# An antibody Fv against a STAS domain-containing protein

The target was a STAS domain-containing protein from Piscirickettsiaceae.

Target sequence: MNNFHAIHSGDTLTITLPRSFNMASYEAFNTAYQAGKGTTEYYVLDFAQTHHLDSAALGLLLLLREHLDGQGQRIKLINLSESVERTLHTAQFQTLFDIPELSTQV

Starting Fv, numbered sequentially along its heavy (H:) and light (L:) chains: VH: QVQLRESGPGLVKPSQTLSLTCTVSGDSSSITNYNWNWIRQRPGRGLEWIGYILPSGSTRYNPSLRSRIAISLETAKNQLSLRLSSVSAADTAIYYCAREVLVEISDGLYFFLDFWGQGTLVTVSS VL: DIQMTQSPSSLSASVGDRVTITCRASHNIDNSLNWYQQKPGKAPKLLIYAASNLASGVPSRFSGSGSRTDFTLTISSLQPEDFAAYYCQQELNAPFTFGQGTRLEIK

Folding the sequences together gives this model.
């Protein structure tokens, strides 16, 4: 069962993503962010439970971005695991969304 | 075909900094297209992951070595580097660089190290 | 840190034998496990990725199985060139730890 939910707070919609964010998540994710239409300025995607992505999940992130007319700065990805962050950076998604840097050299 | 070659001094004195370079050459060899890892193998021991660097310059280090490690890219030279400070005899090892690849299978996206350099021995001794 | 425990540490076998090597993770790593082969004096070589997927150019006598915490590398009929060290590695979370290795020797 997908533990997929959204919380509105002010002008921000926070969506908690499941352990495996993949093609099976398509309808739930789409429904969750469509609920913010007209009232939401910022979207926060919470990856605290998410360990794996597939290419469909990357596509779902791009669909949300397209829903906002390419305004990726309105979408923040938080609580990335090292695996997910490595995947997103490898796909060069750090230029398309608000994604915190992993680290700096010591 | 891609080739990786580690280079650096074979002997380093205790308390000094070990510096290694990995030169990437061959077809499809641009370091900005892949993630890169350093791994070492101490005498008679198994493999130990040191850290990685992404094309963006983002790094992740083994916590056991974190305060002593710096990994960087020299994109103009198609090279990556490893610096390990304050070395001791425990840092004597063969050091490898390796290319990291992301691949999709039916249940998701996964990483592995598909090409490794030949390795370079570094001895820490007075 | 995710600990990777291989068993056995060493193994003697004859050409033609079926061999299994196990790797256990201290945490659920789903399928994020790779197997590497290392011959003496050589760099490691990828055998299996994502628990069960055979790397390009690796003979079909090698196979990987398992998920979550318990994983197995199987060689169905040993060949002379298979006598080497074998390492599992988890790639889910840093540090990307290796098992301690299994040395496979000719009997």
């Amino acid at each position: 069962m997908n533990n997929f939910h959204a919380i509105h707070s002010g002008d921000t919609l926070t969506i908690t993503l499941p352990r495996s964010f993949n093609m099976a998540s398509y309808e739930a994710f789409n429904t969750a962010y469509q609920a913010g239409k007209g009232t939401t300025e910022y979207y926060v995607l919470d990856f605290a439970q998410t360990h794996h992505l597939d290419s469909a999940a990357l596509g779902l992130l791009l669909l949300l971005r397209e829903h906002l007319d390419g305004q990726g700065q309105r979408i923040k990805l938080i609580n990335l695991s090292e695996s997910v962050e490595r995947t997103l950076h490898t796909a060069q998604f750090q230029t398309l969304f608000d994604i915190p840097e992993l680290s700096t050299q010591v | 075909q891609v080739q990786l070659r580690e280079s650096g001094p074979g002997l380093v004195k205790p308390s000094q900094t070990l510096s290694l370079t990995c030169t990437v050459s061959g077809d499809s060899s641009s370091i900005t297209n892949y993630n890169w890892n350093w791994i070492r193998q101490r005498p008679g021991r198994g493999l130990e992951w040191i850290g990685y660097i992404l094309p963006s310059g983002s790094t992740r280090y083994n916590p056991s070595l974190r305060s002593r490690i710096a990994i960087s890219l020299e994109t103009a030279k198609n090279q990556l580097s490893l610096r390990l400070s304050s070395v001791s005899a425990a840092d004597t090892a063969i050091y490898y660089c390796a290319r990291e690849v992301l691949v999709e299978i039916s249940d998701g996206l996964y990483f592995f190290l598909d090409f490794w350099g030949q390795g370079t021995l570094v001895t820490v001794s007075s | 840190d995710i600990q990777m425990t291989q068993s056995p540490s060493s193994l003697s076998a004859s050409v033609g034998d079926r061999v299994t090597i196990t790797c256990r993770a201290s945490h659920n790593i789903d399928n994020s496990l790779n197997w590497y082969q290392q011959k003496p004096g050589k760099a490691p070589k990828l055998l299996i990725y994502a628990a069960s997927n055979l790397a390009s150019g690796v003979p079909s006598r090698f196979s990987g199985s398992g998920s979550r915490t318990d994983f197995t590398l199987t060689i169905s009929s040993l060949q002379p060139e298979d006598f080497a060290a074998y390492y599992c590695q988890q790639e889910l979370n840093a540090p990307f730890t290796f098992g301690q290795g299994t040395r496979l020797e000719i009997k």

Every structure and every verdict on binding below came from computation, and none was measured.

## Contacts across the binding loops

The first step combined H:N35Y and L:D30Q, and predicted binding fell sharply. H:Asn35 had hydrogen-bonded to target Thr90, and L:Asp30 had formed a salt bridge with target Arg19. The variant could not be placed reliably on the target. Crowding by tyrosine or loss of the negative charge may have been responsible.

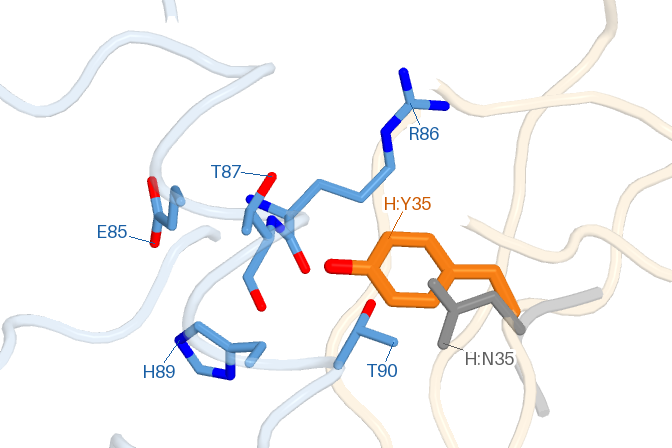
H:N35Y overlaid on the earlier pose near target Arg86 and Thr90, with the old side chain gray, the new one orange and target residues blue. Dashes in these pictures mark polar contacts in a single prediction; the text follows the consensus of the predictions, so the two can differ.

After H:L54W and H:L102T, the modelled interface was far less stable. The leucines had rested against target His89 and Thr90, respectively, and no dependable pose remained. Tryptophan may have been too bulky, or threonine too short and polar.

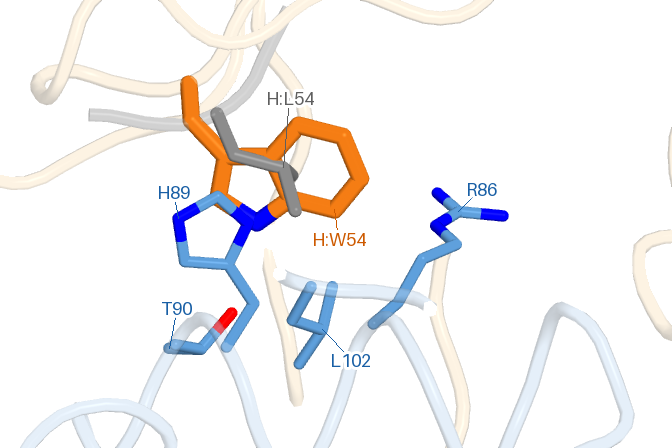
H:L54W beside target Arg86, His89 and Thr90.

In predicted binding, H:Y61M with H:Y110D was a setback from the starting design. Position H:61 traded target Val106 for Gln105, while H:Asp110 gave up the tyrosine's packing against target His52. H:Phe111 also slipped off target Thr87, suggesting that the disturbance spread along CDR-H3.

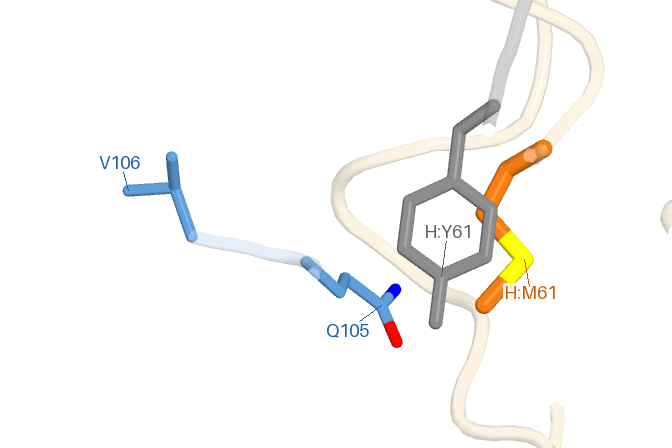
H:Y61M beside target Gln105 and Val106.

With H:P55Q, the computed interface became stronger, and this variant became the current lead. Proline had made no steady contact, and glutamine only grazed target Thr90 and Gln92. Nearby, however, H:Leu54 gained packing against target Arg86 and H:Ser56 a hydrogen bond to target His89. Removing proline's backbone constraint probably let CDR-H2 settle against the helix.

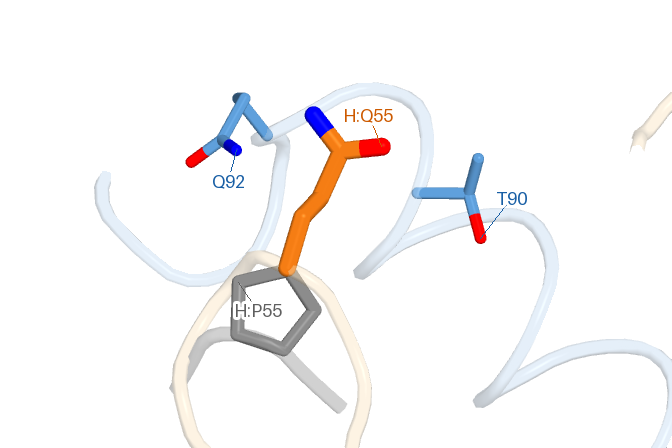
H:P55Q beside target Thr90 and Gln92.

## Around target Glu82 and Arg86

Predicted binding improved after H:F112A, H:L113F, L:L92A and L:N93D, and all four were carried forward. Neither heavy-chain position held a steady target contact before or after. L:Ala92 lost the leucine's backbone hydrogen bond with target Ser83, and L:Asp93 brought a like charge close to target Glu82. Elsewhere, gains such as a backbone hydrogen bond from H:Leu109 to target His52 came with further losses, so the contacts did not readily explain the improvement.

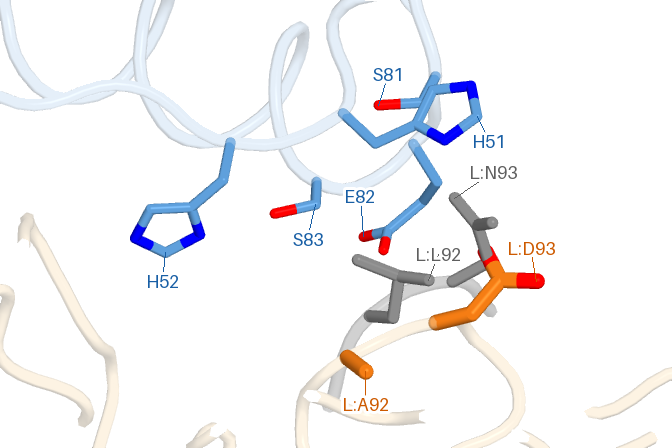
L:L92A and L:N93D near target Ser81, Glu82 and Ser83.

After H:Y61I and L:F96I, the modelled interface was about as stable as before, and the current lead was kept. By then, position H:61 had no steady contact with either side chain. L:Phe96 had packed against target Glu82 and Arg86, whereas isoleucine merely brushed Arg86, suggesting that the ring was dispensable.

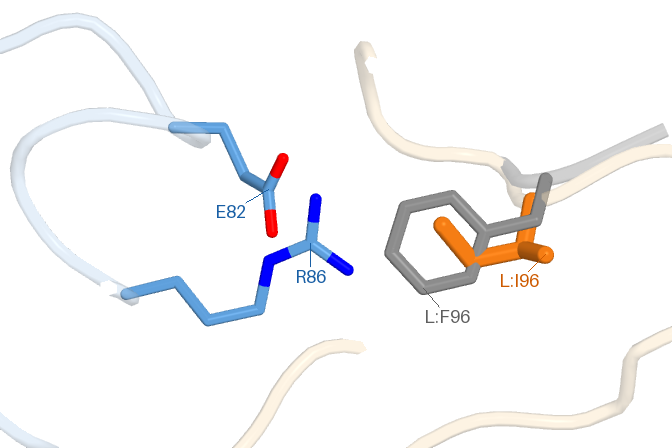
L:F96I beside target Glu82 and Arg86.

The pair H:Y52P and L:D30T was a large predicted loss relative to the current lead. H:Tyr52 had hydrogen-bonded to target Glu82 and lain against Glu82 and Arg86, while L:Asp30 scarcely reached target Arg19. No reliable pose emerged. Proline, which offers neither an aromatic ring nor a hydroxyl, seemed the likelier cause.

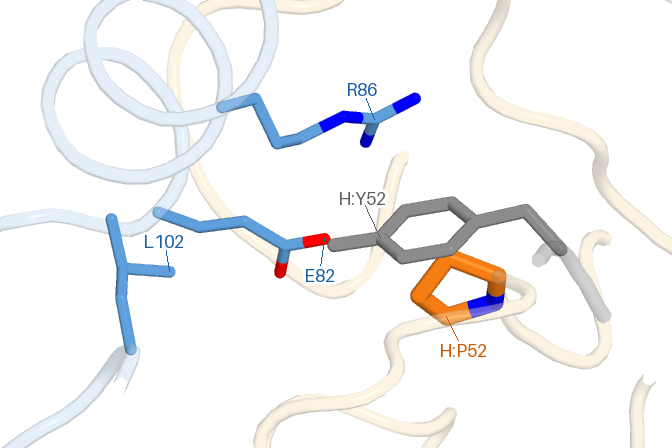
H:Y52P beside target Glu82 and Arg86.

With L:E91R alone, the computed interface became much weaker. L:Glu91 had held target Arg86 through a salt bridge and a backbone hydrogen bond. Reversing the charge presumably set one arginine against another, which would explain why the complex could no longer be modelled with confidence.

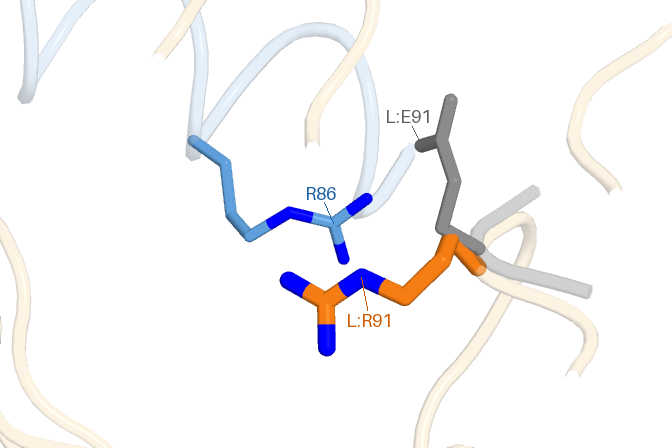
L:E91R beside target Arg86.

## The helix face from Glu85 to Thr90

Predicted binding rose after H:S58K and H:L102M, and this variant became the current lead. Where serine had made only glancing contact, H:Lys58 formed a salt bridge with target Glu85 and packed against His89. H:Met102 kept the contact with target Thr90 and extended it to Thr87. Both side chains plausibly benefited from longer reach, though their contributions were not separated. The gain came despite the loss of the salt bridge between H:Glu100 and target Arg86.

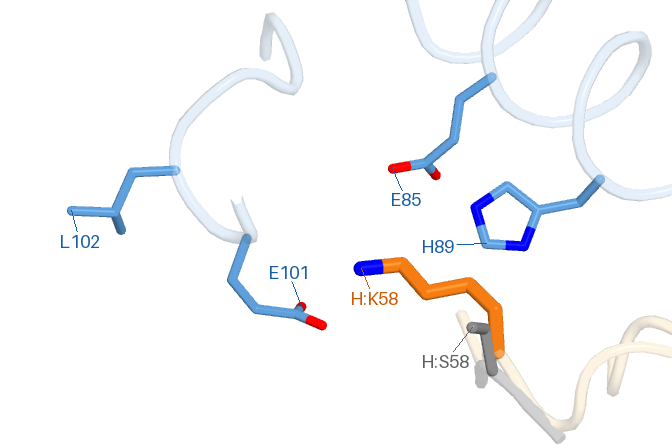
H:S58K beside target Glu85 and His89.

After H:L54R and H:E104K, the modelled interface was far less stable. H:Leu54 had lain against target Arg86 and His89, and H:Glu104 had hydrogen-bonded to target Ser55. The variant gave no trustworthy pose. Target Arg86 may have repelled the new arginine, and charged lysine cannot accept a hydrogen bond as glutamate does.

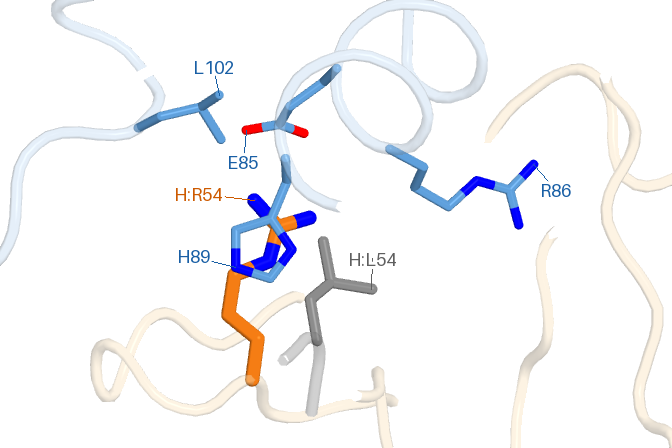
H:L54R near target Glu85, Arg86 and His89.

In predicted binding, H:K58R with H:R60S fell far behind the current lead. H:Arg58 preserved the salt bridge to target Glu85 and the packing against His89. H:Ser60 hydrogen-bonded to target Glu82, but surrendered the arginine's packing there and its salt bridge to Glu85. Shortening H:60 and removing its charge therefore looked the more costly change.

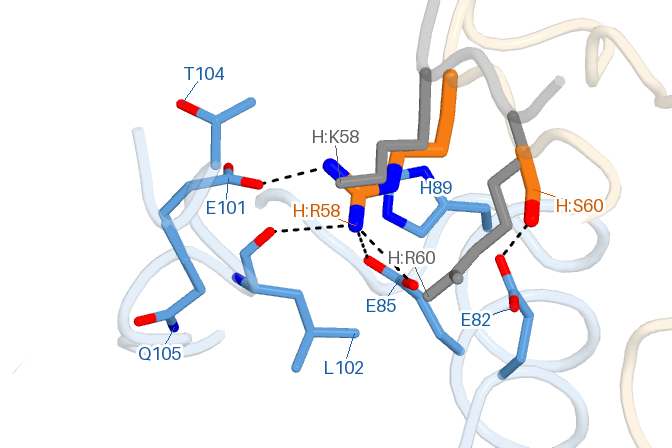
H:K58R and H:R60S near target Glu82, Glu85 and His89.

## The His52 loop and the neighboring helix

With H:L54N, H:E104D, H:G108K and H:L109F, the computed interface became much weaker. H:Leu109 had made backbone hydrogen bonds to target His52 and Leu53 and packed against Asp54 and Leu58, with H:Gly108 skimming the same loop. Larger residues may have disrupted this close approach. However, the changes also affected the partners of target Ser55 and His89, and no reliable pose was available to distinguish the causes.

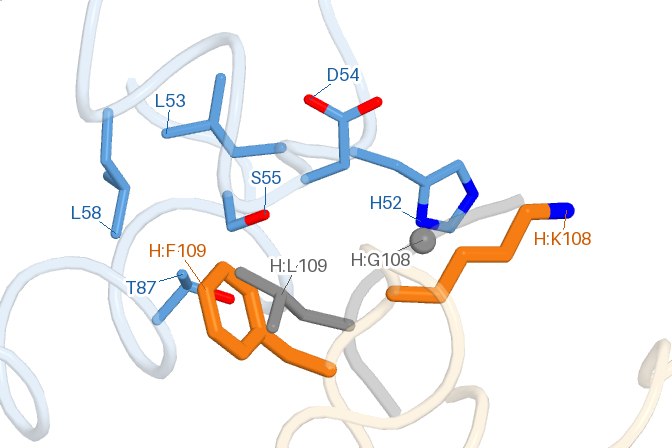
H:L109F and H:G108K near target His52, Leu53, Asp54 and Leu58.

Predicted binding dropped steeply after H:Y52D, H:R60G, H:E100D and L:A94D. H:Tyr52, H:Arg60 and L:Ala94 had all packed against target Glu82, while H:Glu100 hardly touched target Arg86. The variant's placement was uncertain, but adding carboxylates around Glu82 while removing a positive charge probably created repulsion.

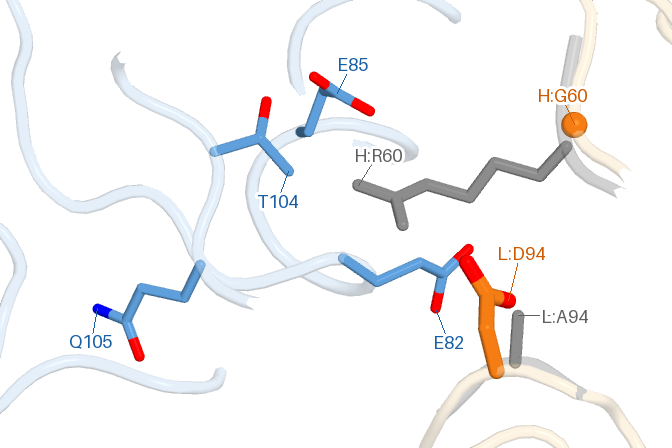
L:A94D and H:R60G overlaid on the earlier pose near target Glu82 and Glu85.

After H:K58S, H:E104L, H:Y110F and L:F96L, the modelled interface was less stable. The heavy-chain changes removed, in order, a salt bridge to target Glu85, a hydrogen bond to Ser55 and packing against His52, while L:Leu96 only grazed target Arg86. H:Leu109 also lost its backbone hydrogen bonds to the target loop. The decline may have been the sum of these losses.

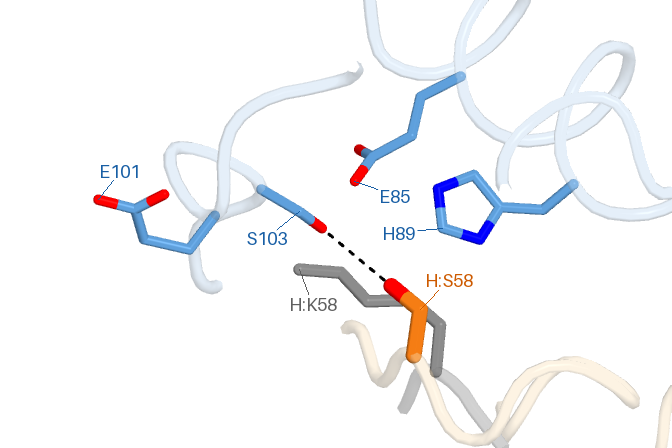
H:K58S beside target Glu85 and His89.

The pair H:Y52S and H:R60L was a predicted setback from the current lead. Serine kept none of the tyrosine's contacts with target Glu82 and Arg86. Leucine still lay against target Glu82 but could not form a salt bridge with Glu85. The pose shifted, and new contacts, including a salt bridge from H:Arg66 to target Glu82, apparently did not make up the difference.

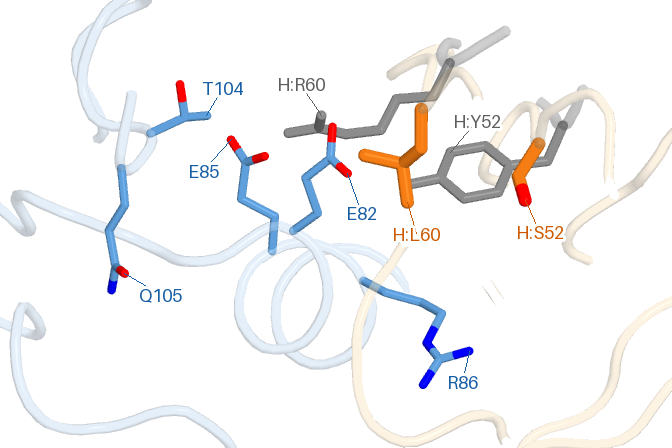
H:R60L and H:Y52S near target Glu82, Glu85 and Arg86.

## The aromatic side chains of CDR-H3 and CDR-L3

With H:L54G, H:G108R, H:Y110N and H:F111Q, the computed interface became far weaker. H:Phe111 had covered target Arg86, Thr87 and Thr90, H:Tyr110 had met target His52, and H:Leu54 had rested on the helix. No convincing pose was found, plausibly because so much nonpolar surface vanished at once, although the bulk added at H:108 could also have mattered.

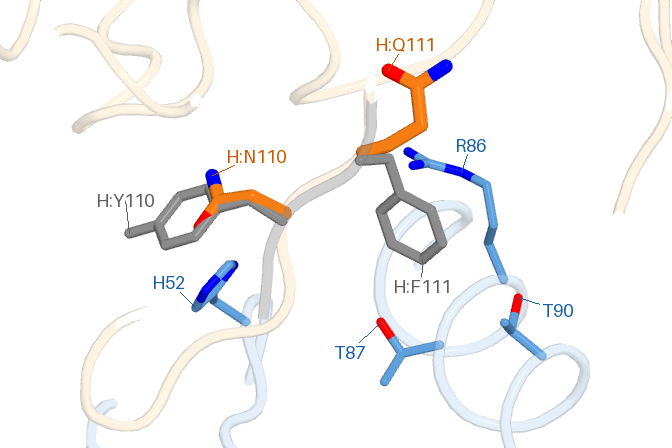
H:F111Q and H:Y110N overlaid on the earlier pose near target His52, Arg86, Thr87 and Thr90.

Predicted binding was greatly reduced after H:E104G and H:F111H. Glycine lost the hydrogen bond to target Ser55. Histidine still packed against target Arg86 and Thr87, and even hydrogen-bonded to Arg86, but no longer covered Thr90. H:Gln55, H:Ser56 and H:Lys58 also lost packing, suggesting that new polar contacts were poor compensation for a looser fit.

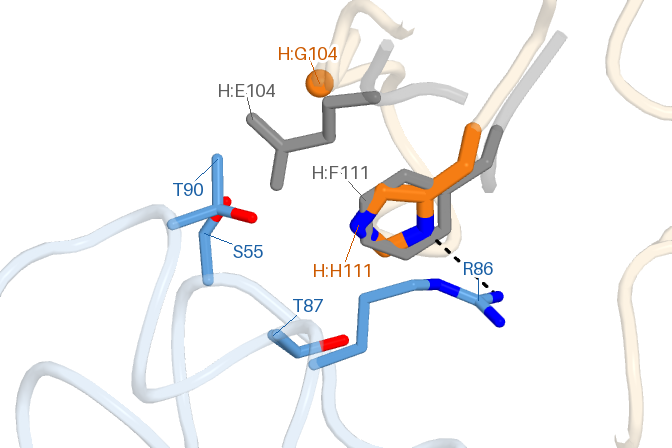
H:F111H and H:E104G near target Ser55, Arg86, Thr87 and Thr90.

After H:Y52D, H:Y110T, L:A94R and L:F96D, the modelled interface was far less stable. The changes stripped away rings that had packed against target Glu82, Arg86 and His52, and put a long side chain where alanine had fitted against Glu82. Although some new charges might have found partners, no reliable pose resulted, perhaps because the complementary shape was gone.

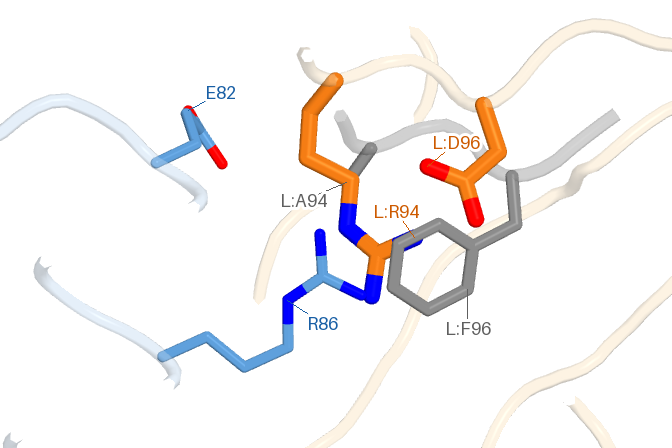
L:A94R and L:F96D beside target Glu82 and Arg86.

## The interface as a whole

The best design overall carried H:P55Q, H:S58K, H:L102M, H:F112A, H:L113F, L:L92A and L:N93D. It was predicted to bind far better than the starting Fv, and its interface was modelled with confidence.

Final sequence: VH: QVQLRESGPGLVKPSQTLSLTCTVSGDSSSITNYNWNWIRQRPGRGLEWIGYILQSGKTRYNPSLRSRIAISLETAKNQLSLRLSSVSAADTAIYYCAREVMVEISDGLYFAFDFWGQGTLVTVSS VL: DIQMTQSPSSLSASVGDRVTITCRASHNIDNSLNWYQQKPGKAPKLLIYAASNLASGVPSRFSGSGSRTDFTLTISSLQPEDFAAYYCQQEADAPFTFGQGTRLEIK

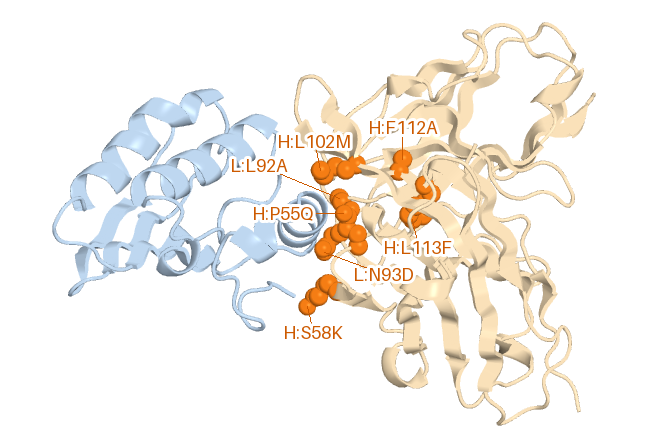
The final complex, with the target pale blue, the binder pale orange and the side chains that differ from the start as orange spheres.

The predictions favored a binder that gripped the target helix from Glu82 to Thr90 with matching charges and close packing. They preferred an acid at L:91 facing target Arg86, and long, positive side chains at H:58 and H:60 facing target Glu85. Around these, they favored tyrosine at H:52, leucine at H:54, methionine at H:102 and phenylalanine at H:111, with a small polar residue at H:35 and glutamine in place of proline at H:55. Along target His52 to Ser55, the preferred arrangement kept H:Tyr110, H:Glu104 and the backbone hydrogen bonds of H:Leu109.

Only H:55 and L:91 were changed alone, so the other preferences were inferred from combinations. Within that limit, the predictions argued against placing positive charge beside target Arg86, surrounding target Glu82 with acids, shortening H:Arg60, or trading the central packing residues for small or polar ones.